# Fitting a nanobody to a DjlA domain

How can a binder cover a surface that is partly oily and partly charged? This largely helical site mixes alanines and leucines with acidic and basic residues, and burying a charge without a partner costs energy. The target is a co-chaperone DjlA N-terminal domain-containing protein from Candidatus Sumerlaeota.

Target sequence: MDNTTRKLVKLLQFTPDQIYHLFCLALCLTWADGAVSQKEGETLTRLGFGLGLSPEDIQALTENAESAIRETSLADVIAFSLASLKKSLTPEQMSGAKEILRFVAKSDREVPPNEKALLELIEELWKD

Starting nanobody: QVQLQESGGGLVQPGGSLRLSCAASGRTSNTLATSWFRQAPGKEREFVATAFKTPDLKFYADSVQGRFTVSRDNAKNTVYLQMNSLKPEDTAVYYCAILEIDDSDDTFRYWGQGTQVTVSS

All structures and binding changes are computed, not measured, and reflect how a prediction model rates each mutant's interface. Numbering is sequential along each chain rather than by an antibody scheme. Every swap is in the nanobody and is made on the parent sequence, the best design so far.

## 1. R109K

Problem: Can lysine stand in for arginine in CDR3?

Solution: The mutant is less likely to bind, by the model. Arg109 forms a salt bridge with target Asp76, whereas the lysine version cannot be placed confidently. Charge alone seems insufficient, so arginine's reach and forked hydrogen-bonding tip may matter.

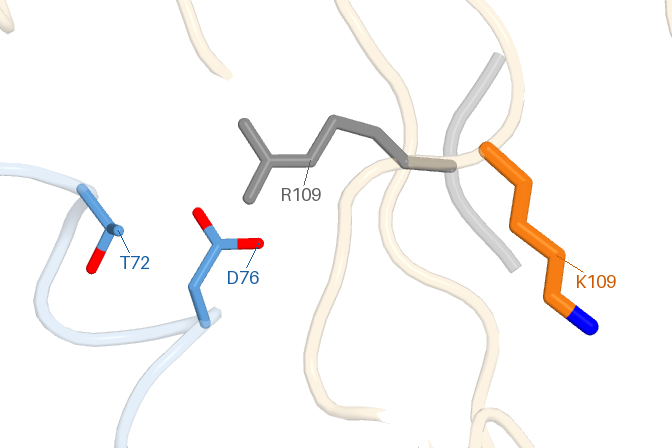
R109K, overlaid on the parent's pose near target Thr72 and Asp76, with the old side chain gray, the new one orange and target residues blue. Only one of the repeated predictions is pictured each time, with dashes for its possible hydrogen bonds; the discussion ignores those that don't recur across predictions.

## 2. D106E

Problem: What does a longer acid do in CDR3?

Solution: Predicted binding is about unchanged, and the parent sequence stays. Neither acid touches the target consistently, although nanobody Phe52 gains contact with target Leu74.

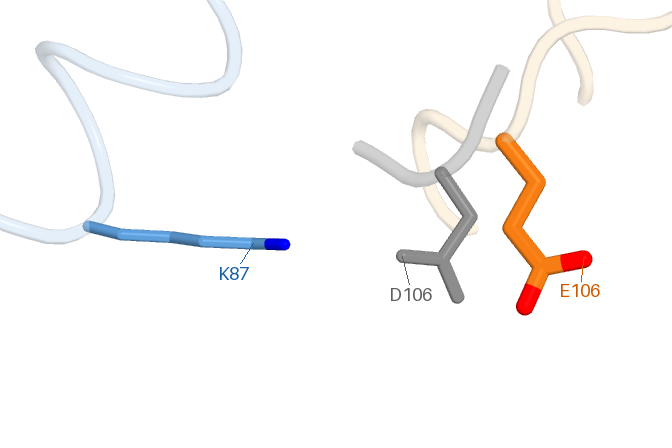
D106E near target Lys87.

## 3. T107I

Problem: What if this CDR3 threonine becomes nonpolar?

Solution: The model finds binding more likely, and this mutant becomes the parent sequence. Thr107 touches only target Ala79, while isoleucine also reaches Phe80 and Ala83, plausibly burying more oily surface. Nanobody Thr50 and Phe52 gain contacts with target Ala75 and Ile78 respectively, and nanobody Leu32 shifts from target Leu121 to Ala79.

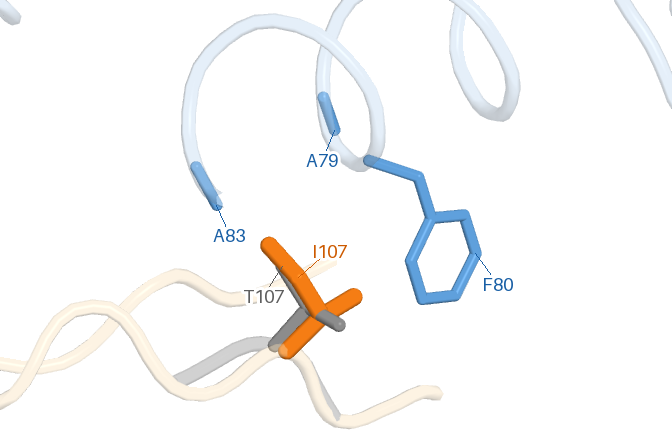
T107I with target Ala79, Phe80 and Ala83.

## 4. T50I + R109Y

Problem: How does isoleucine in CDR2 combine with tyrosine in CDR3?

Solution: Binding becomes far less likely, by the model, which finds no reliable pose. In the parent sequence, Thr50 rests on target Ala75 and Arg109 pairs with target Asp76. Tyrosine cannot make that salt bridge, a plausible cause, but the two swaps cannot be separated.

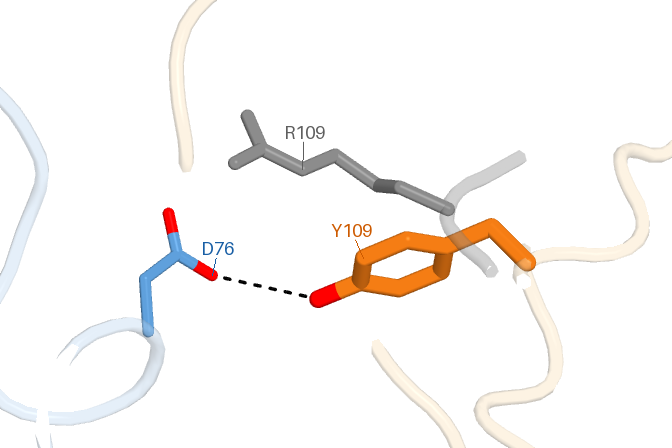
R109Y near target Asp76.

## 5. T54L + D105Y

Problem: What do larger, uncharged residues do in CDR2 and CDR3?

Solution: This mutant is more likely to bind, by the model, and both swaps carry forward. Position 54 only grazes target Leu121 before and after. Tyr105 gives up aspartate's salt bridge to target Lys86, but still lies against Lys86 and Lys87 and keeps a backbone hydrogen bond to Lys87. It adds contact with target Ala83 and a hydrogen bond to the backbone of target Leu125. These contacts point to tyrosine, though neither swap is tested alone.

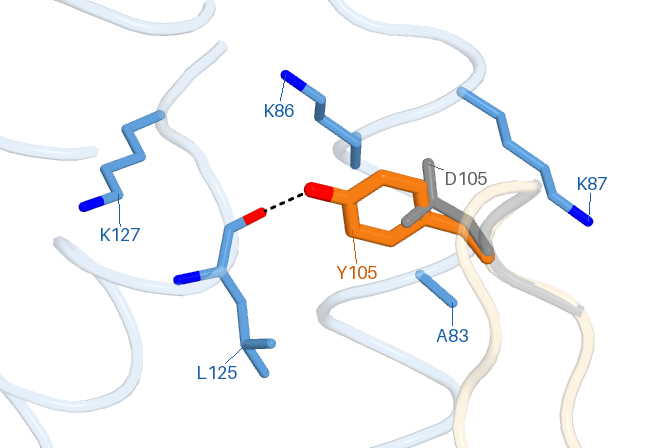
D105Y with target Ala83, Lys86, Lys87, Leu125 and Lys127.

## 6. L57T

Problem: Can a small polar residue replace this CDR2 leucine?

Solution: The model rates the mutant much less likely to bind. Leu57 touches target Asn114, Ala117 and Leu118, but threonine reaches only Asn114, probably leaving the patch underfilled. Nanobody Phe52 and Phe59 trade target Ile78 for Leu118, and nanobody Lys58 loses its backbone hydrogen bond to Asn114.

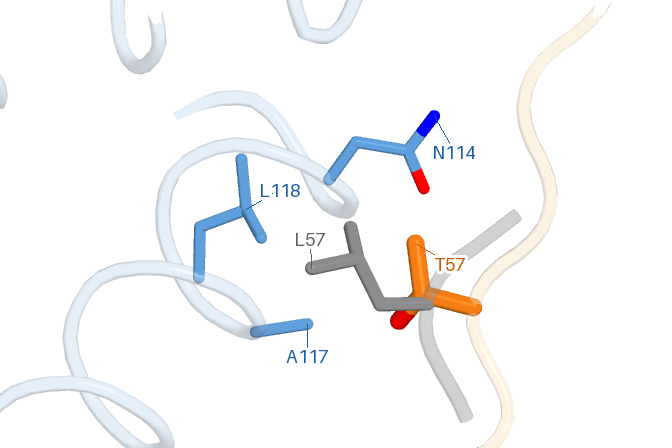
L57T with target Asn114, Ala117 and Leu118.

## 7. L57V

Problem: What about a small nonpolar residue here?

Solution: The modelled chance of binding drops sharply. Valine keeps only target Ala117, and the bond from nanobody Lys58 to target Asn114 again disappears. Oiliness alone is apparently not enough.

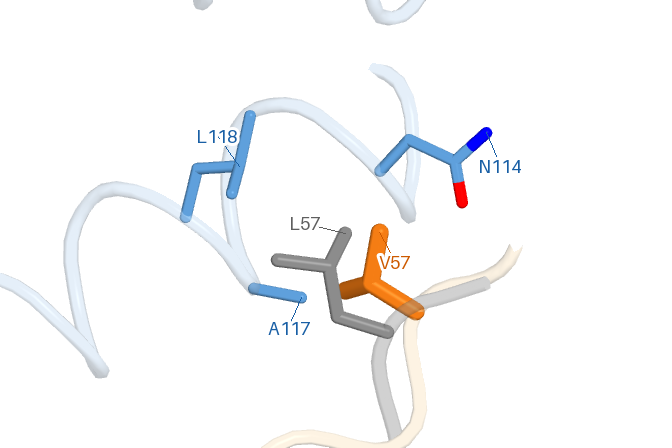
L57V with target Asn114, Ala117 and Leu118.

## 8. L57I

Problem: Can leucine's isomer take its place?

Solution: It is far less likely to bind, by the model. Isoleucine keeps target Ala117 and Leu118 but misses Asn114, and nanobody Thr50 leaves target Ala75. All three replacements branch next to the backbone, which suggests that leucine's more distant fork is the shape that fits.

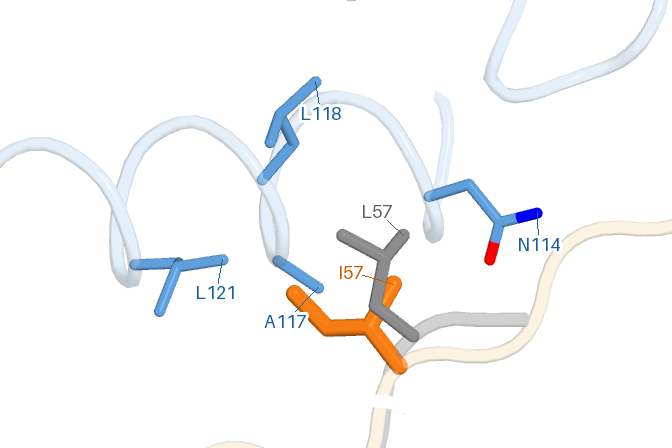
L57I with target Asn114, Ala117, Leu118 and Leu121.

## 9. I107M

Problem: How does a flexible, unbranched side chain fare in CDR3?

Solution: The model makes binding less likely. Methionine touches the same target Ala79, Phe80 and Ala83, and only nanobody Leu99's contact with target Ala75 is lost. The contacts explain little, though methionine may cost more to hold still.

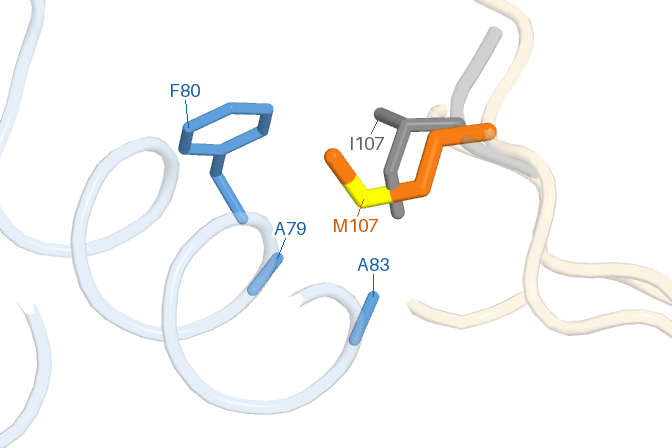
I107M with target Ala79, Phe80 and Ala83.

## 10. R109G

Problem: What happens with no side chain at this CDR3 position?

Solution: Binding is much less likely, by the model, and the pose becomes uncertain. Glycine cannot pair with target Asp76 and may also loosen the loop. Together with the lysine result, this suggests a need for arginine itself.

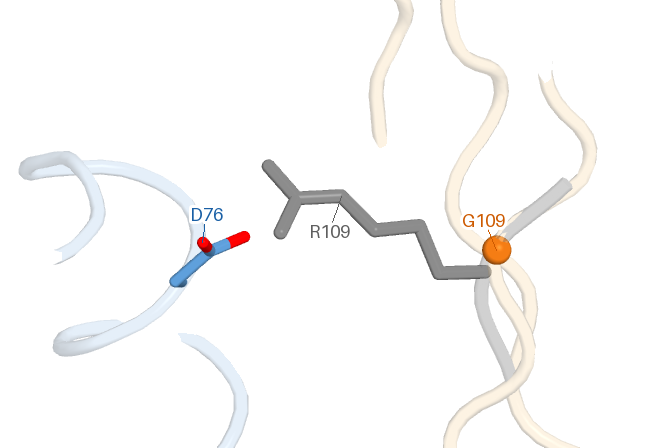
R109G, overlaid on the parent's pose near target Asp76.

## 11. L32I

Problem: Can isoleucine replace leucine in CDR1?

Solution: The predicted likelihood of binding falls steeply. Nanobody Leu32 sits against target Ala79, while the mutant has no dependable pose. Branching nearer the backbone may disturb the fit or the loop, but there are no new contacts to check this against.

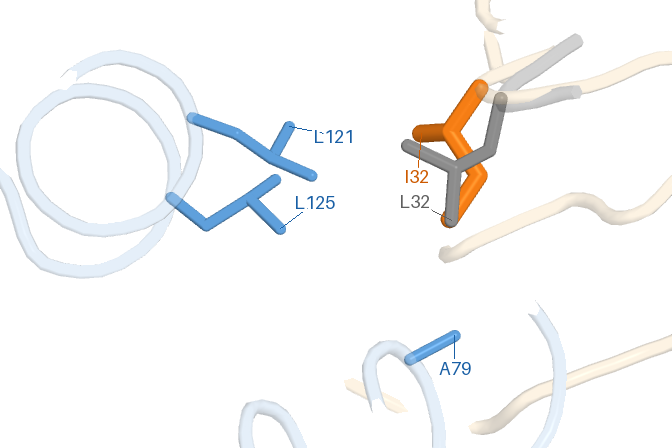
L32I near target Ala79, Leu121 and Leu125.

## 12. F52I

Problem: What if this CDR2 ring becomes an aliphatic chain?

Solution: By the model, the mutant is far less likely to bind. Isoleucine retains target Ala75 and Leu121 but loses Ile78. Nanobody Thr50, Lys58 and Phe59 each lose a contact too, while framework Phe37 gains target Thr72. The broad ring may therefore support the packing around it.

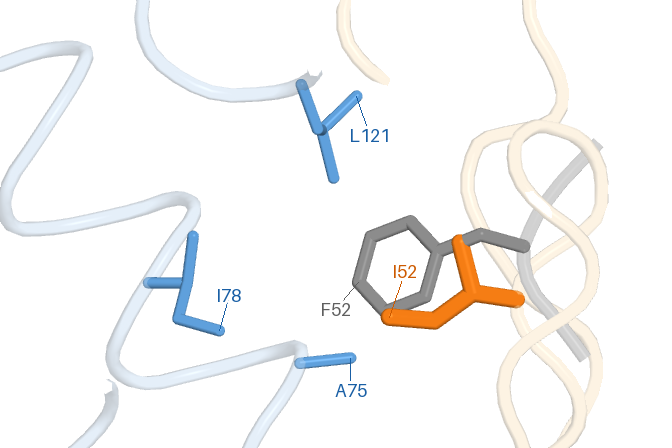
F52I with target Ala75, Ile78 and Leu121.

## 13. P55V

Problem: What does valine do in place of the CDR2 proline?

Solution: The model judges this mutant more likely to bind, making it the new parent sequence. Valine keeps proline's contacts with target Ala117 and Leu121 and adds Glu120, while nanobody Leu54 settles onto Leu121. Removing proline's ring may let the loop lie closer to the helix. The gain comes despite nanobody Phe52 leaving target Ile78 and nanobody Leu99 leaving target Ala75.

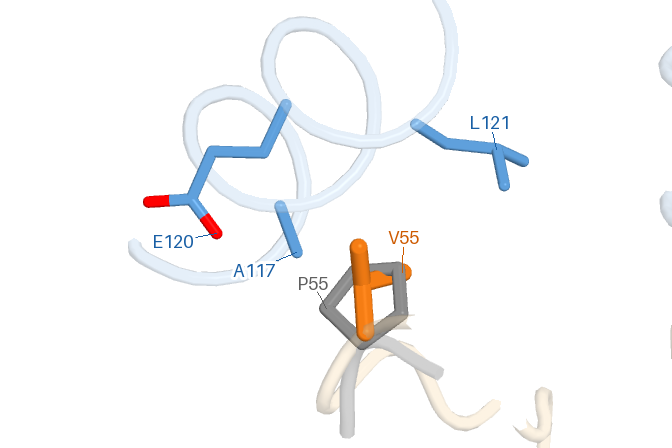
P55V with target Ala117, Glu120 and Leu121.

## 14. L99N

Problem: Can an amide serve in place of this CDR3 leucine?

Solution: Binding is less likely, by the model. Leu99 lies against target Asp76 and Ala79, whereas asparagine touches Ala75 and hydrogen bonds to Asp76. Nanobody Leu32 also exchanges target Leu125 for Leu121. The new bond probably does not repay the lost nonpolar packing and the cost of stripping water from an amide.

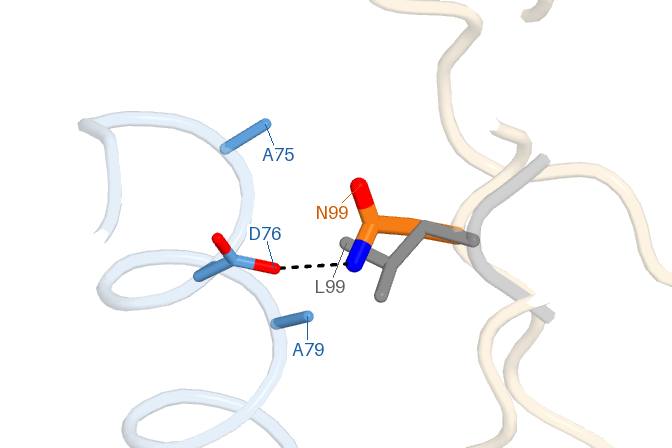
L99N with target Ala75, Asp76 and Ala79.

## 15. S104D

Problem: What does another negative charge do in CDR3?

Solution: The model sees binding as about equally likely, so the swap is not kept. Both residues merely brush target Lys87, and no salt bridge forms. A new contact between nanobody Ile101 and target Leu125 brings no evident gain.

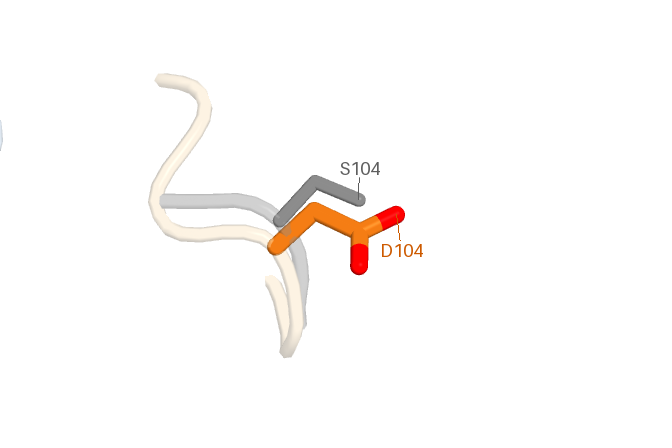
S104D, with no target residue close enough to be drawn.

## 16. D106Q + R109G

Problem: What follows from removing two opposite charges in CDR3?

Solution: The mutant is much less likely to bind, by the model, and has no trustworthy pose. In this parent sequence, Asp106 pairs with target Lys87 and Arg109 with target Asp76, and neither replacement can form a salt bridge. R109G alone caused a large predicted drop earlier, so the effect of D106Q remains unknown.

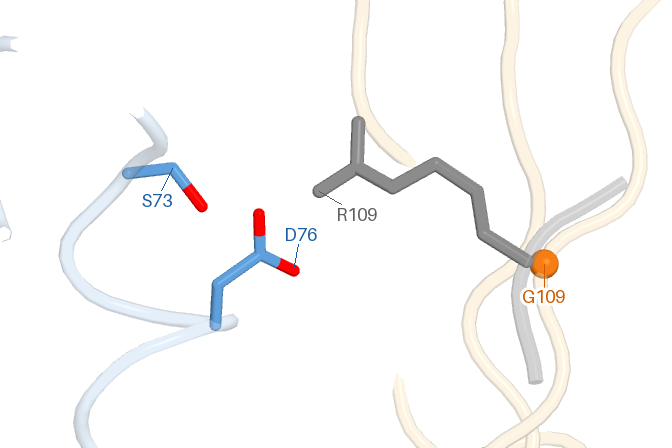
R109G near target Ser73 and Asp76.

## What this target wants

The best design carries T54L + P55V + D105Y + T107I. By the model, it is far more likely to bind than the starting nanobody, and its interface is confidently predicted.

Final nanobody: QVQLQESGGGLVQPGGSLRLSCAASGRTSNTLATSWFRQAPGKEREFVATAFKLVDLKFYADSVQGRFTVSRDNAKNTVYLQMNSLKPEDTAVYYCAILEIDDSYDIFRYWGQGTQVTVSS

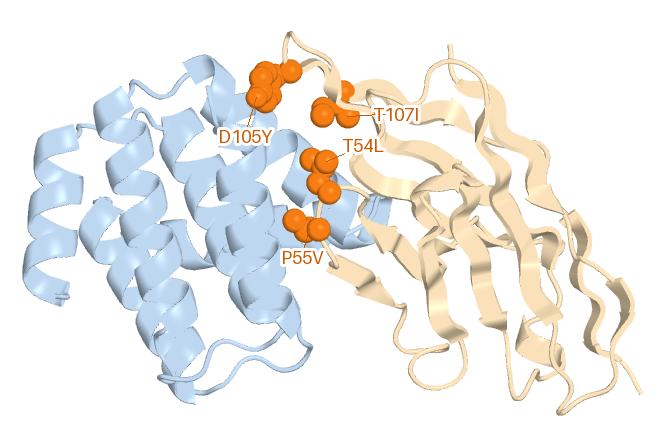
The final complex, with the target pale blue, the nanobody pale orange and the changed side chains as orange spheres.

The predictions favor closely fitted nonpolar side chains with a salt bridge beside them. In CDR3, they favor Arg109 against target Asp76, Ile107 across target Ala79, Phe80 and Ala83, and Leu99 over target Asp76 and Ala79. Tyr105 lies along target Lys86 and Lys87, although its benefit is seen only together with Leu54.

In CDR2, they favor Phe52's ring on target Ala75 and Leu121, Val55 on target Ala117, Glu120 and Leu121, and Leu57 spanning target Asn114, Ala117 and Leu118. In CDR1, they favor Leu32 against target Ala79 and Leu125.

The model discourages replacing Arg109, even with lysine, branching next to the backbone at nanobody positions 32, 52 or 57, and using methionine at 107 or asparagine at 99. Adding an acid at 104 or lengthening the one at 106 makes little predicted difference.